Client: The target is a bacterial DUF6314 domain-containing protein. What is its binding site like?

Consultant: It combines β-strands rich in aromatic side chains with loops carrying both charged and hydrophobic ones. The structures and outcomes we discuss all come from computer prediction, with no binding measured.

Client: Here is the target: MSLIGNIFNILKGTWNLQRTITGKQQATASGQGEFLEKSPHHLEYHENMTVQFPEVEHVFSAKKSYLFELHGDAISVFFNEDEPRFFHRFQLENRMTASTLHSCLPDIYKTNYLFQAPNRFTIIHNVTGHQKQYTSETLYTRHFYFSNVLSPDVQA

And the starting 76-residue minibinder: SEAEARRRQRALRREVRRELRRGDRGDPEEARRRAIRIVGRALAEHPEDFAGFGPGSANRPSPDPFDLNAIVDELA

In silico complex, binder last:
Amino acid sequence: MSLIGNIFNILKGTWNLQRTITGKQQATASGQGEFLEKSPHHLEYHENMTVQFPEVEHVFSAKKSYLFELHGDAISVFFNEDEPRFFHRFQLENRMTASTLHSCLPDIYKTNYLFQAPNRFTIIHNVTGHQKQYTSETLYTRHFYFSNVLSPDVQA
Amino acid sequence: SEAEARRRQRALRREVRRELRRGDRGDPEEARRRAIRIVGRALAEHPEDFAGFGPGSANRPSPDPFDLNAIVDELA
Repeated sequence: MSLIGNIFNILKGTWNLQRTITGKQQATASGQGEFLEKSPHHLEYHENMTVQFPEVEHVFSAKKSYLFELHGDAISVFFNEDEPRFFHRFQLENRMTASTLHSCLPDIYKTNYLFQAPNRFTIIHNVTGHQKQYTSETLYTRHFYFSNVLSPDVQA
Repeated sequence: SEAEARRRQRALRREVRRELRRGDRGDPEEARRRAIRIVGRALAEHPEDFAGFGPGSANRPSPDPFDLNAIVDELA
């Protein structure tokens, strides 16, 4: 099928995440994300992260959820609300990269996807606005269940 | 309770302001770091007091990270 359709299929499953946020907003985070197939053209994304801030000893939990929709030669990403709210839409610029921009003035989100391998990809957000200036880089590496026979206990 | 939450917020604001004022007479970068640590501890102990800030709050979903500096500025 299309290159974007292949990317959509590659996304399915469970991923280990490592995130670094630099700029005026600073943090590191690690955890897991999962793309659940809801239909042939819809993925529901959930992540659970442990977040660490500079100068703060305590660690925090954070969750995010998005909807990914395959349509034509593009993937659209929505905030997971009862009536999904559009975030951004991307098409491949080549076999590996996609760039897109989302404007929620005065804030601008520039998103770059780098699909390095079937088990490895990176998402970079560059965000600017009145009170925002940060870069968020998240490395996704596939979580292999046989390699990790002992799954960690899930806590609420 | 709402009253207890307001008391905690007033105490937190006083503590943050005290640290920032110490920085005015000395090292403002270090004072800022101390204020961030105070807010981080308060957030860890009573996340419900910060429902109006950052992701996962009563606000709509957002791609933004939680911003401790913004909370310090609001409390100052």

How do they meet?

Consultant: The binder's second helix lies against the target's Glu55, His58 and Phe60. A binder loop, from Arg60 to Asp67, runs across the strands, and Leu68 in the fourth helix rests on the target's Phe53. We compare each variant with the parent, the best design up to that point.

Client: Does Leu43→Ile/Ser62→Ala/Asn69→Ile undermine what the parent does well?

Consultant: Yes, severely: the prediction no longer settles on a reliable complex. In the parent, Leu43 packs against the target's Phe60, while Ser62 and Asn69 only graze the target. Losing that packing could matter, but these mutations cannot be judged separately here.

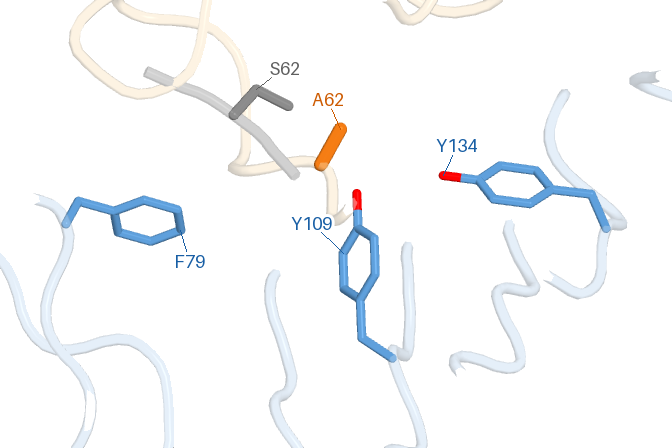
Ser62→Ala near the target's Phe79, Tyr109 and Tyr134, with the old side chain gray, the new one orange and target residues blue. These views use one predicted model apiece and draw its polar contacts as dashes; only those that persist from model to model count as bonds in the text.

Client: Is Ala44→Glu worth pursuing?

Consultant: No, predicted binding is far worse, with no dependable placement of the binder. Ala44, in the second helix, sits against the target's His58. That spot probably suits a small nonpolar group better than a long, charged one.

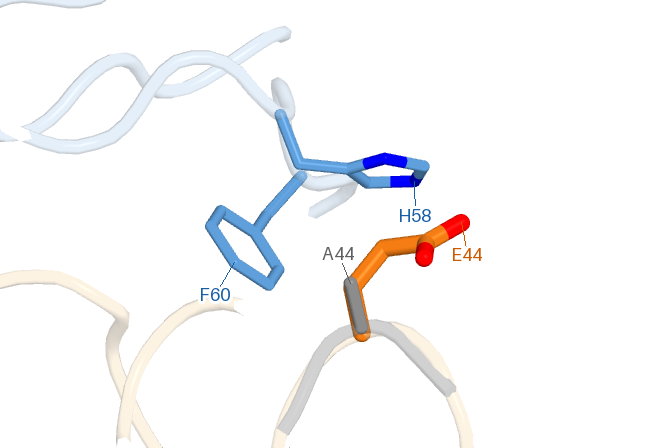
Ala44→Glu, overlaid on the parent's pose, beside the target's His58 and Phe60.

Client: Which way does Pro61→Ala/Pro63→Val/Phe66→His shift affinity?

Consultant: Steeply downward in the prediction, and the binding mode becomes uncertain. The parent's Pro61 rests on the target's Phe79 and Glu81, Pro63 on Phe79, Phe87 and Tyr109, and Phe66 on Phe53. Removing the prolines may loosen the loop, and histidine is more polar than phenylalanine, but the blame cannot be divided.

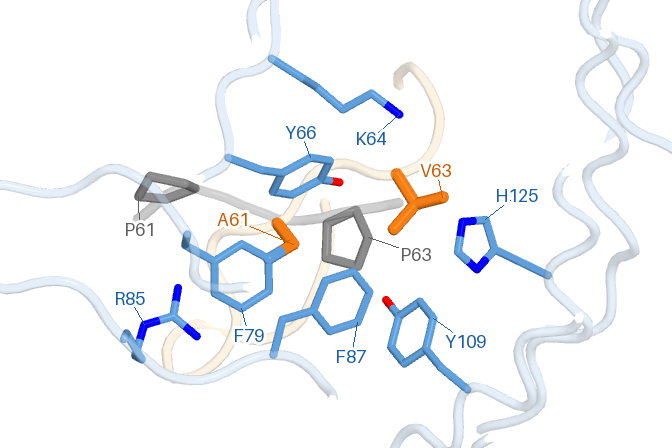
Pro61→Ala and Pro63→Val, with target residues including Phe79, Arg85, Phe87 and Tyr109.

Client: Does Phe66→Ile/Leu68→Glu reduce binding?

Consultant: Yes, drastically, according to the model, which finds no convincing arrangement. Both original residues cover the target's Phe53. Isoleucine stays hydrophobic, whereas glutamate brings charge to an oily patch, making it the likelier culprit, though the pair does not prove it.

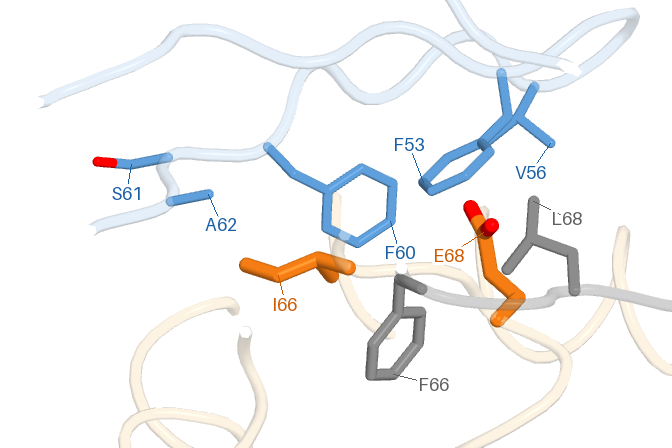
Phe66→Ile/Leu68→Glu near the target's Phe53, Val56 and Phe60.

Client: Imagine the parent with only Pro61→Arg. How would its affinity compare?

Consultant: Expect it to be much lower, with the docking in doubt. Besides packing, Pro61 makes a backbone hydrogen bond to the target's Arg85. Arginine probably sacrifices the rigidity supporting that bond while adding positive charge beside Arg85.

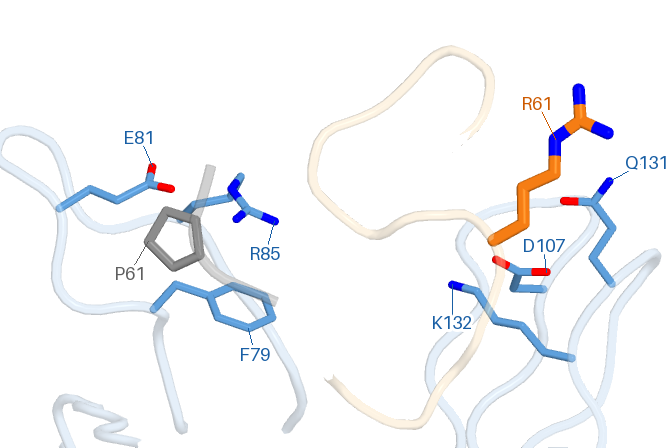
Pro61→Arg, overlaid on the parent's pose, near the target's Phe79, Glu81 and Arg85.

Client: Does Arg60→Glu undermine the interface?

Consultant: No, it is predicted to keep pace, so the parent stays. The binder's Arg60 leans on the target's Arg85 despite their matching charges, and glutamate only brushes it. Relief from repulsion may be offset by lost packing.

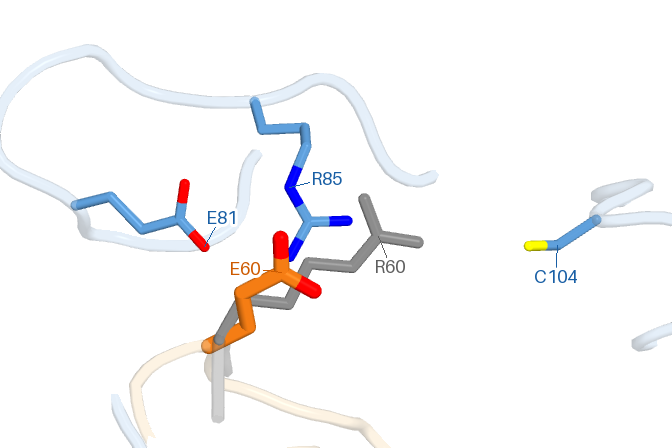
Arg60→Glu with the target's Glu81, Arg85 and Cys104.

Client: Is there a case for Pro65→Leu?

Consultant: No, it is expected to bind far worse, and no trustworthy pose emerges. Pro65 fits against the target's Ile21 and Tyr134. Leucine is hydrophobic too, so the loss suggests that proline's compact shape or its hold on the backbone matters.

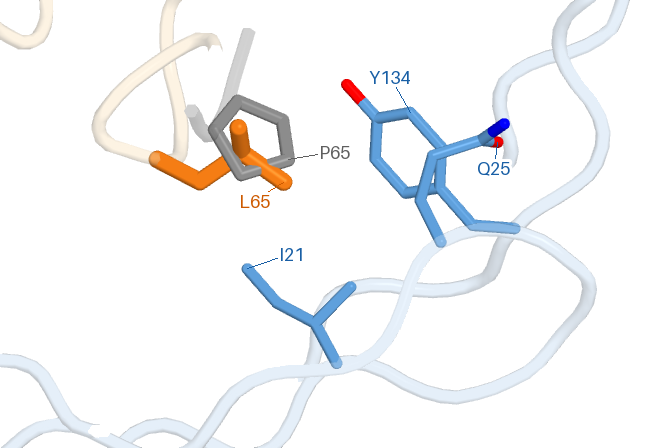
Pro65→Leu beside the target's Ile21, Gln25 and Tyr134.

Client: Where does Arg33→Lys/Ile36→Gln/Asp64→Asn send affinity?

Consultant: Far down, with no clear predicted complex. In the parent's second helix, Arg33 lies against the target's Glu55, and Ile36 skims Pro54 and Val56. The loop's Asp64 hydrogen-bonds to the target's Tyr109 and Tyr134 and forms a salt bridge with Lys132. Neutral asparagine cannot keep that bridge, a plausible but unisolated cause.

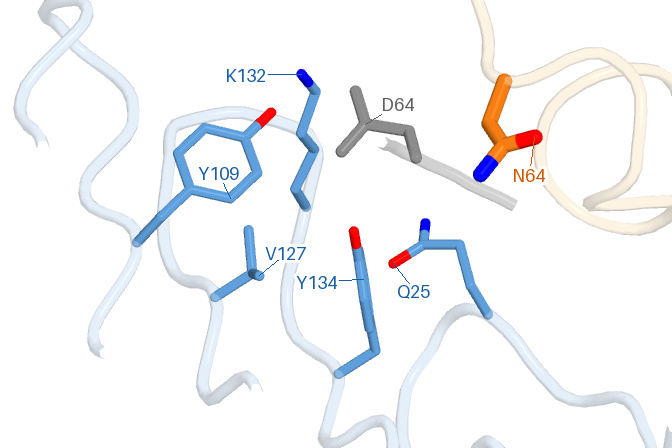
Asp64→Asn, overlaid on the parent's pose, among the target's Tyr109, Lys132 and Tyr134.

Client: Does Arg33→His/Asp64→Ile/Asp67→His weaken binding?

Consultant: Yes, greatly, and the model cannot place the binder with confidence. Isoleucine offers none of Asp64's polar side-chain bonds. The variant also disturbs Asp67, which hydrogen-bonds to the target's Gln25, and Arg33 beside Glu55. Any of these could contribute.

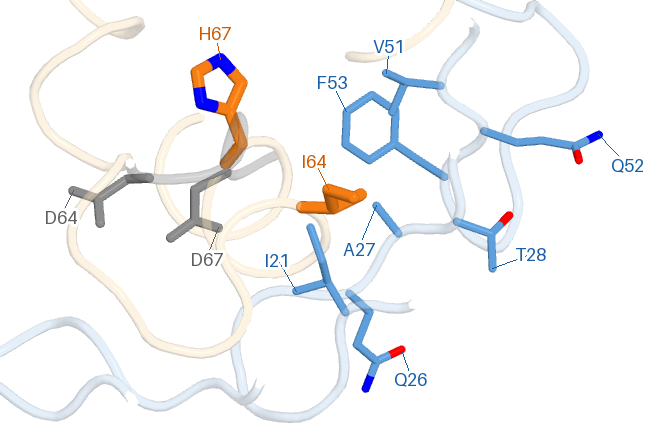
Asp64→Ile and Asp67→His, overlaid on the parent's pose, with target residues including Ile21, Gln26 and Phe53.

Client: Suppose the only difference is Gly40→Ser. How does that compare?

Consultant: Predicted affinity is much lower, without a well-defined pose. Gly40, in the second helix, makes only glancing contact with the target's Val56 and Phe60. The lack of a side chain may be what lets the helix approach so closely.

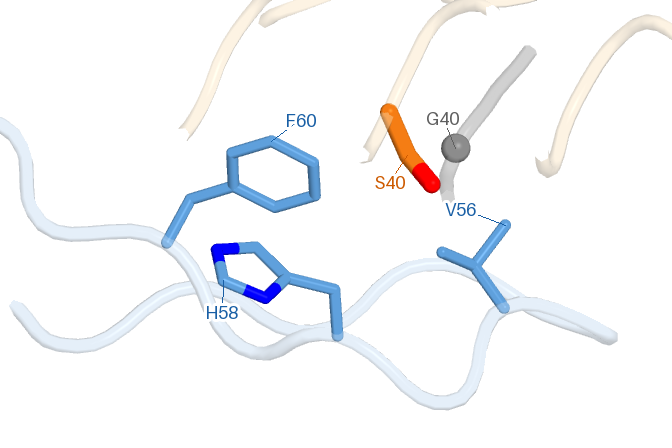
Gly40→Ser facing the target's Val56, His58 and Phe60.

Client: Does Leu68→Phe/Asn69→Pro undercut the parent?

Consultant: No, it builds on it in the prediction and becomes the new parent. Where Leu68 packed on the target's Phe53, Phe68 also reaches Val56 and Phe60. Pro69 gives up a faint contact with the target's Lys24, and the binder's Ile36 now meets Glu55. Fuller coverage of the hydrophobic patch is the likely gain, though proline may help shape the fourth helix's start.

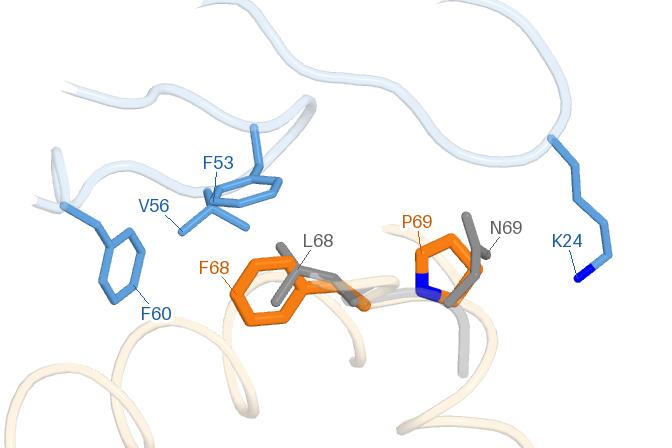
Leu68→Phe/Asn69→Pro with the target's Lys24, Phe53, Val56 and Phe60.

Client: Is Arg33→Glu worth taking further?

Consultant: No, computed binding is far worse, and the complex becomes unreliable. Arg33 lies against the target's Glu55, so glutamate here probably sets two negative charges against each other.

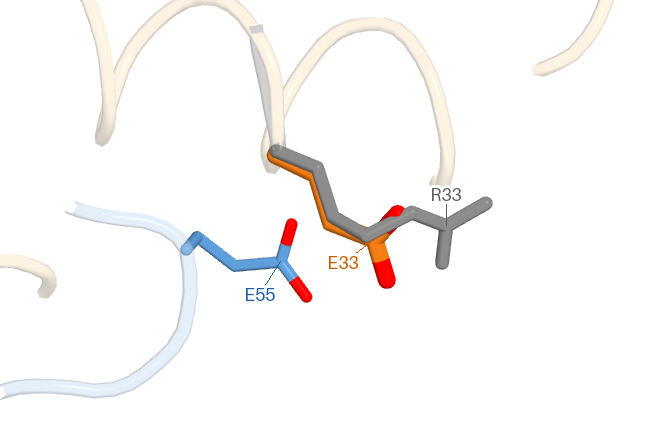
Arg33→Glu, overlaid on the parent's pose, beside the target's Glu55.

Client: In which direction does Arg33→Lys move affinity?

Consultant: Upward, by prediction, and it is carried forward. Lysine keeps the positive charge and packs on the target's Glu55 as arginine did, so the contacts don't explain the gain. It does suggest that lysine was not the trouble in the earlier combination with Ile36→Gln and Asp64→Asn.

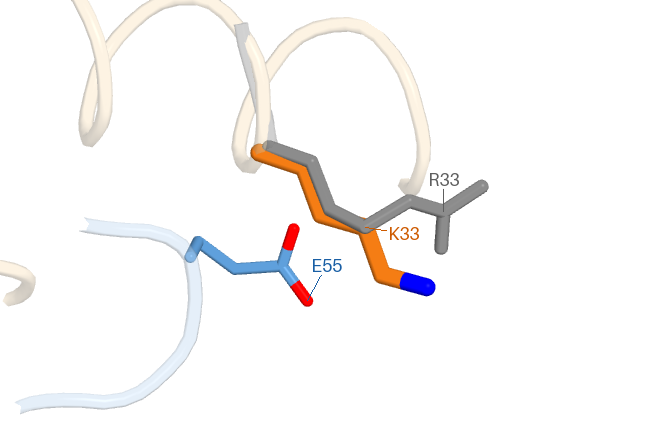
Arg33→Lys beside the target's Glu55.

Client: Does Gly54→Leu/Asn59→Lys/Phe66→Ile reduce binding?

Consultant: No, predicted binding increases, and all three loop mutations join the parent. Position 54 has no lasting target contact before or after, Lys59 newly brushes the target's Glu81, and Ile66 keeps the packing on Phe53. An unfavorable approach of the binder's Asp64 to the target's Asp107 also disappears. No single mutation earns the credit, but Ile66 is evidently tolerated, which casts more suspicion on Leu68→Glu earlier.

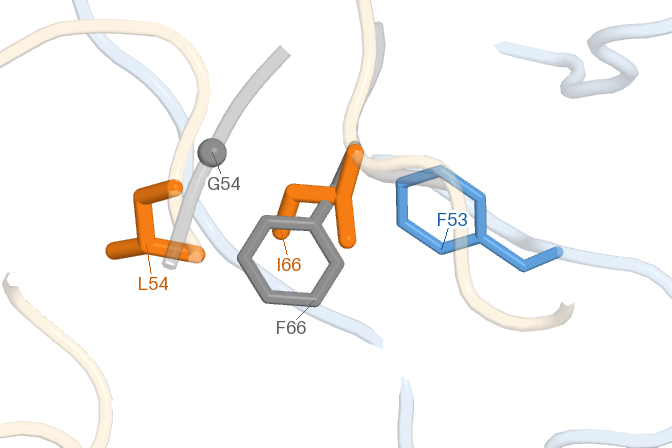
Phe66→Ile and Gly54→Leu, with the target's Phe53.

Client: Picture this parent with Arg37→Lys/Arg41→Pro/Ala44→Gly. How would it compare?

Consultant: Its modelled affinity is far lower. Lys37 still touches the target's Glu55 but loses arginine's salt bridge, and Gly44 keeps little of alanine's packing on His58 and Phe60. Position 41 makes no consistent contact either way, but proline there could distort the second helix, and glycine may weaken it further.

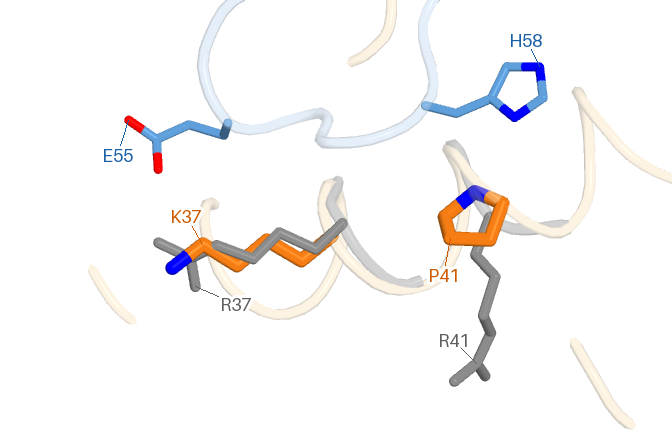
Arg37→Lys and Arg41→Pro near the target's Glu55 and His58.

Client: Does Ser62→Asp/Pro63→Ile undermine what the loop does?

Consultant: No, predicted binding holds about level, and the parent is retained. Asp62 takes over Pro63's backbone hydrogen bond to the target's Lys64 and its packing on Phe79. Ile63 keeps Phe87 and Tyr109 and adds His125. The binder's Asp64 gains packing on Tyr109, while Arg60 leaves Arg85 and Pro61 leaves Glu81. The gains and losses seem to cancel.

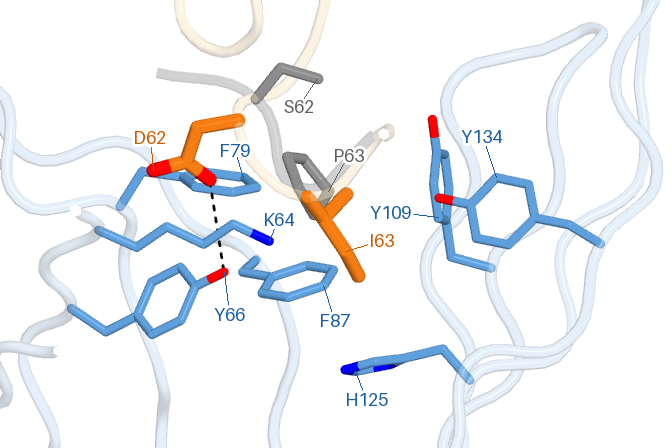
Ser62→Asp/Pro63→Ile among target residues including Lys64, Phe79, Phe87, Tyr109 and His125.

Client: Is Leu43→Ile worth pursuing on its own?

Consultant: No, it is predicted to bind far worse. Both side chains pack on the target's Phe60, so the contacts alone give no reason. Isoleucine branches next to the backbone, which may fit this helical position poorly and could also have hurt the first variant.

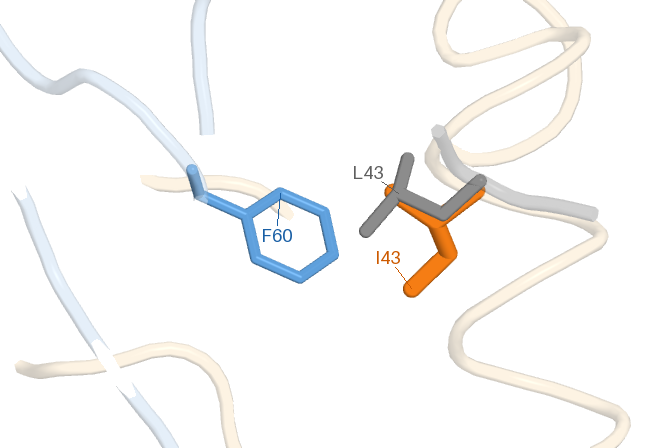
Leu43→Ile against the target's Phe60.

Client: Which way does Arg60→Ser shift things?

Consultant: Downward; predicted affinity drops. Serine escapes repulsion from the target's Arg85 but has no steady contact at all, and new packing of the binder's Asp64 on Tyr134 does not compensate. Since glutamate held level on an earlier parent, reach may matter more here than the sign of the charge.

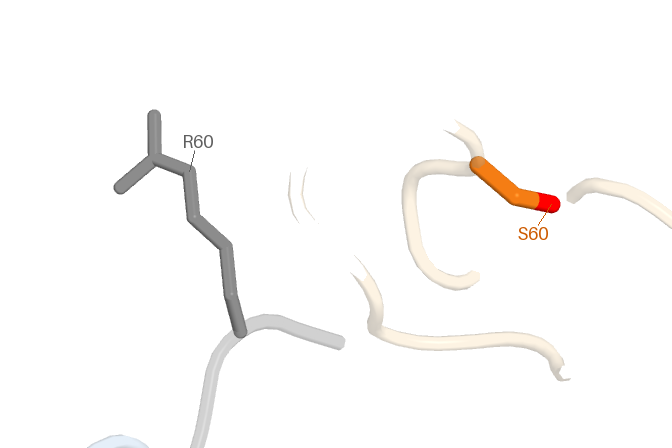
Arg60→Ser, with the parent overlaid on the new pose and no target residue near enough to draw.

Client: Does Leu43→Tyr reduce binding?

Consultant: No, it increases predicted binding and is kept. Tyrosine still packs on the target's Phe60, perhaps offering a broader surface without isoleucine's branching near the backbone. Elsewhere, the binder's Asp64 gains packing on Tyr134 but again nears Asp107, and Arg37 loses its packing on Glu55 while keeping the salt bridge.

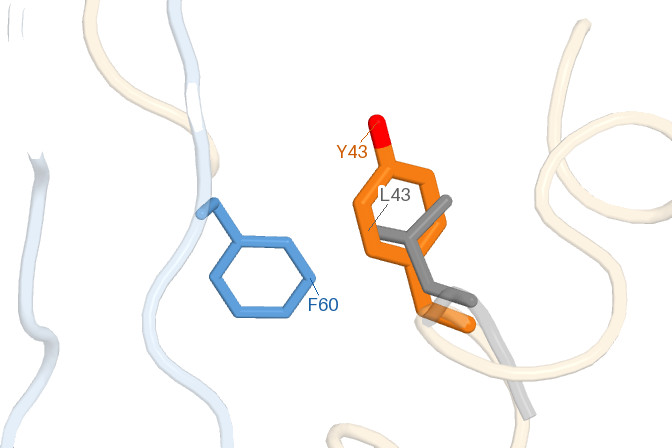
Leu43→Tyr against the target's Phe60.

Client: Which design comes out best overall?

Consultant: That one, carrying Arg33→Lys/Leu43→Tyr/Gly54→Leu/Asn59→Lys/Phe66→Ile/Leu68→Phe/Asn69→Pro. It is predicted to bind far better than the start, with a confidently modelled interface.

Its sequence is: SEAEARRRQRALRREVRRELRRGDRGDPEEARKRAIRIVGRAYAEHPEDFAGFLPGSAKRPSPDPIDFPAIVDELA

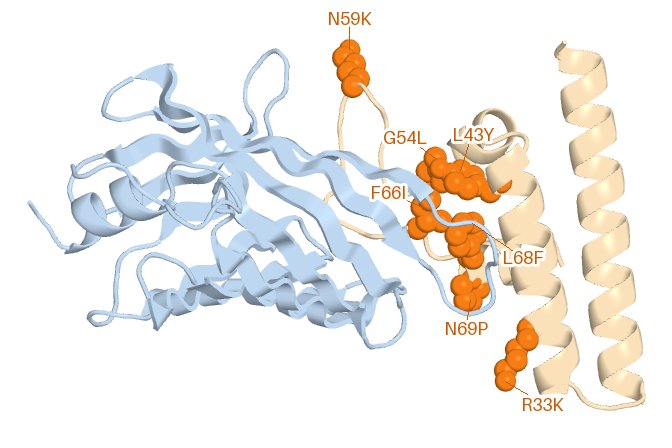
The whole final complex, with the target pale blue, the binder pale orange and side chains that differ from the start as orange spheres.

Client: So what does this target want from a binder?

Consultant: The predictions favor hydrophobic cover for the target's Phe53, Val56 and Phe60, supplied by the binder's Tyr43, Ile66 and Phe68. They favor small residues where the helix comes close, Gly40 and Ala44, and positive Lys33 and Arg37 beside the target's Glu55.

In the binder's loop, they favor Pro61 against the target's Glu81 and Arg85, and Pro65 against Ile21 and Tyr134. Asp64 suits the target's Tyr109, Lys132 and Tyr134, and Asp67 its Lys24 and Gln25, although neither aspartate is tested alone. Position 63 takes proline, or isoleucine alongside Asp62. Position 60 seems to need a long side chain, and in the best design its arginine forms a salt bridge with the target's Glu81.

The predictions argue against glutamate at binder positions 33 and 44, serine at 40 and 60, isoleucine at 43, arginine at 61 and leucine at 65. With less certainty, they also discourage charge at 68, loss of Asp64's charge and helix-breaking substitutions within the second helix.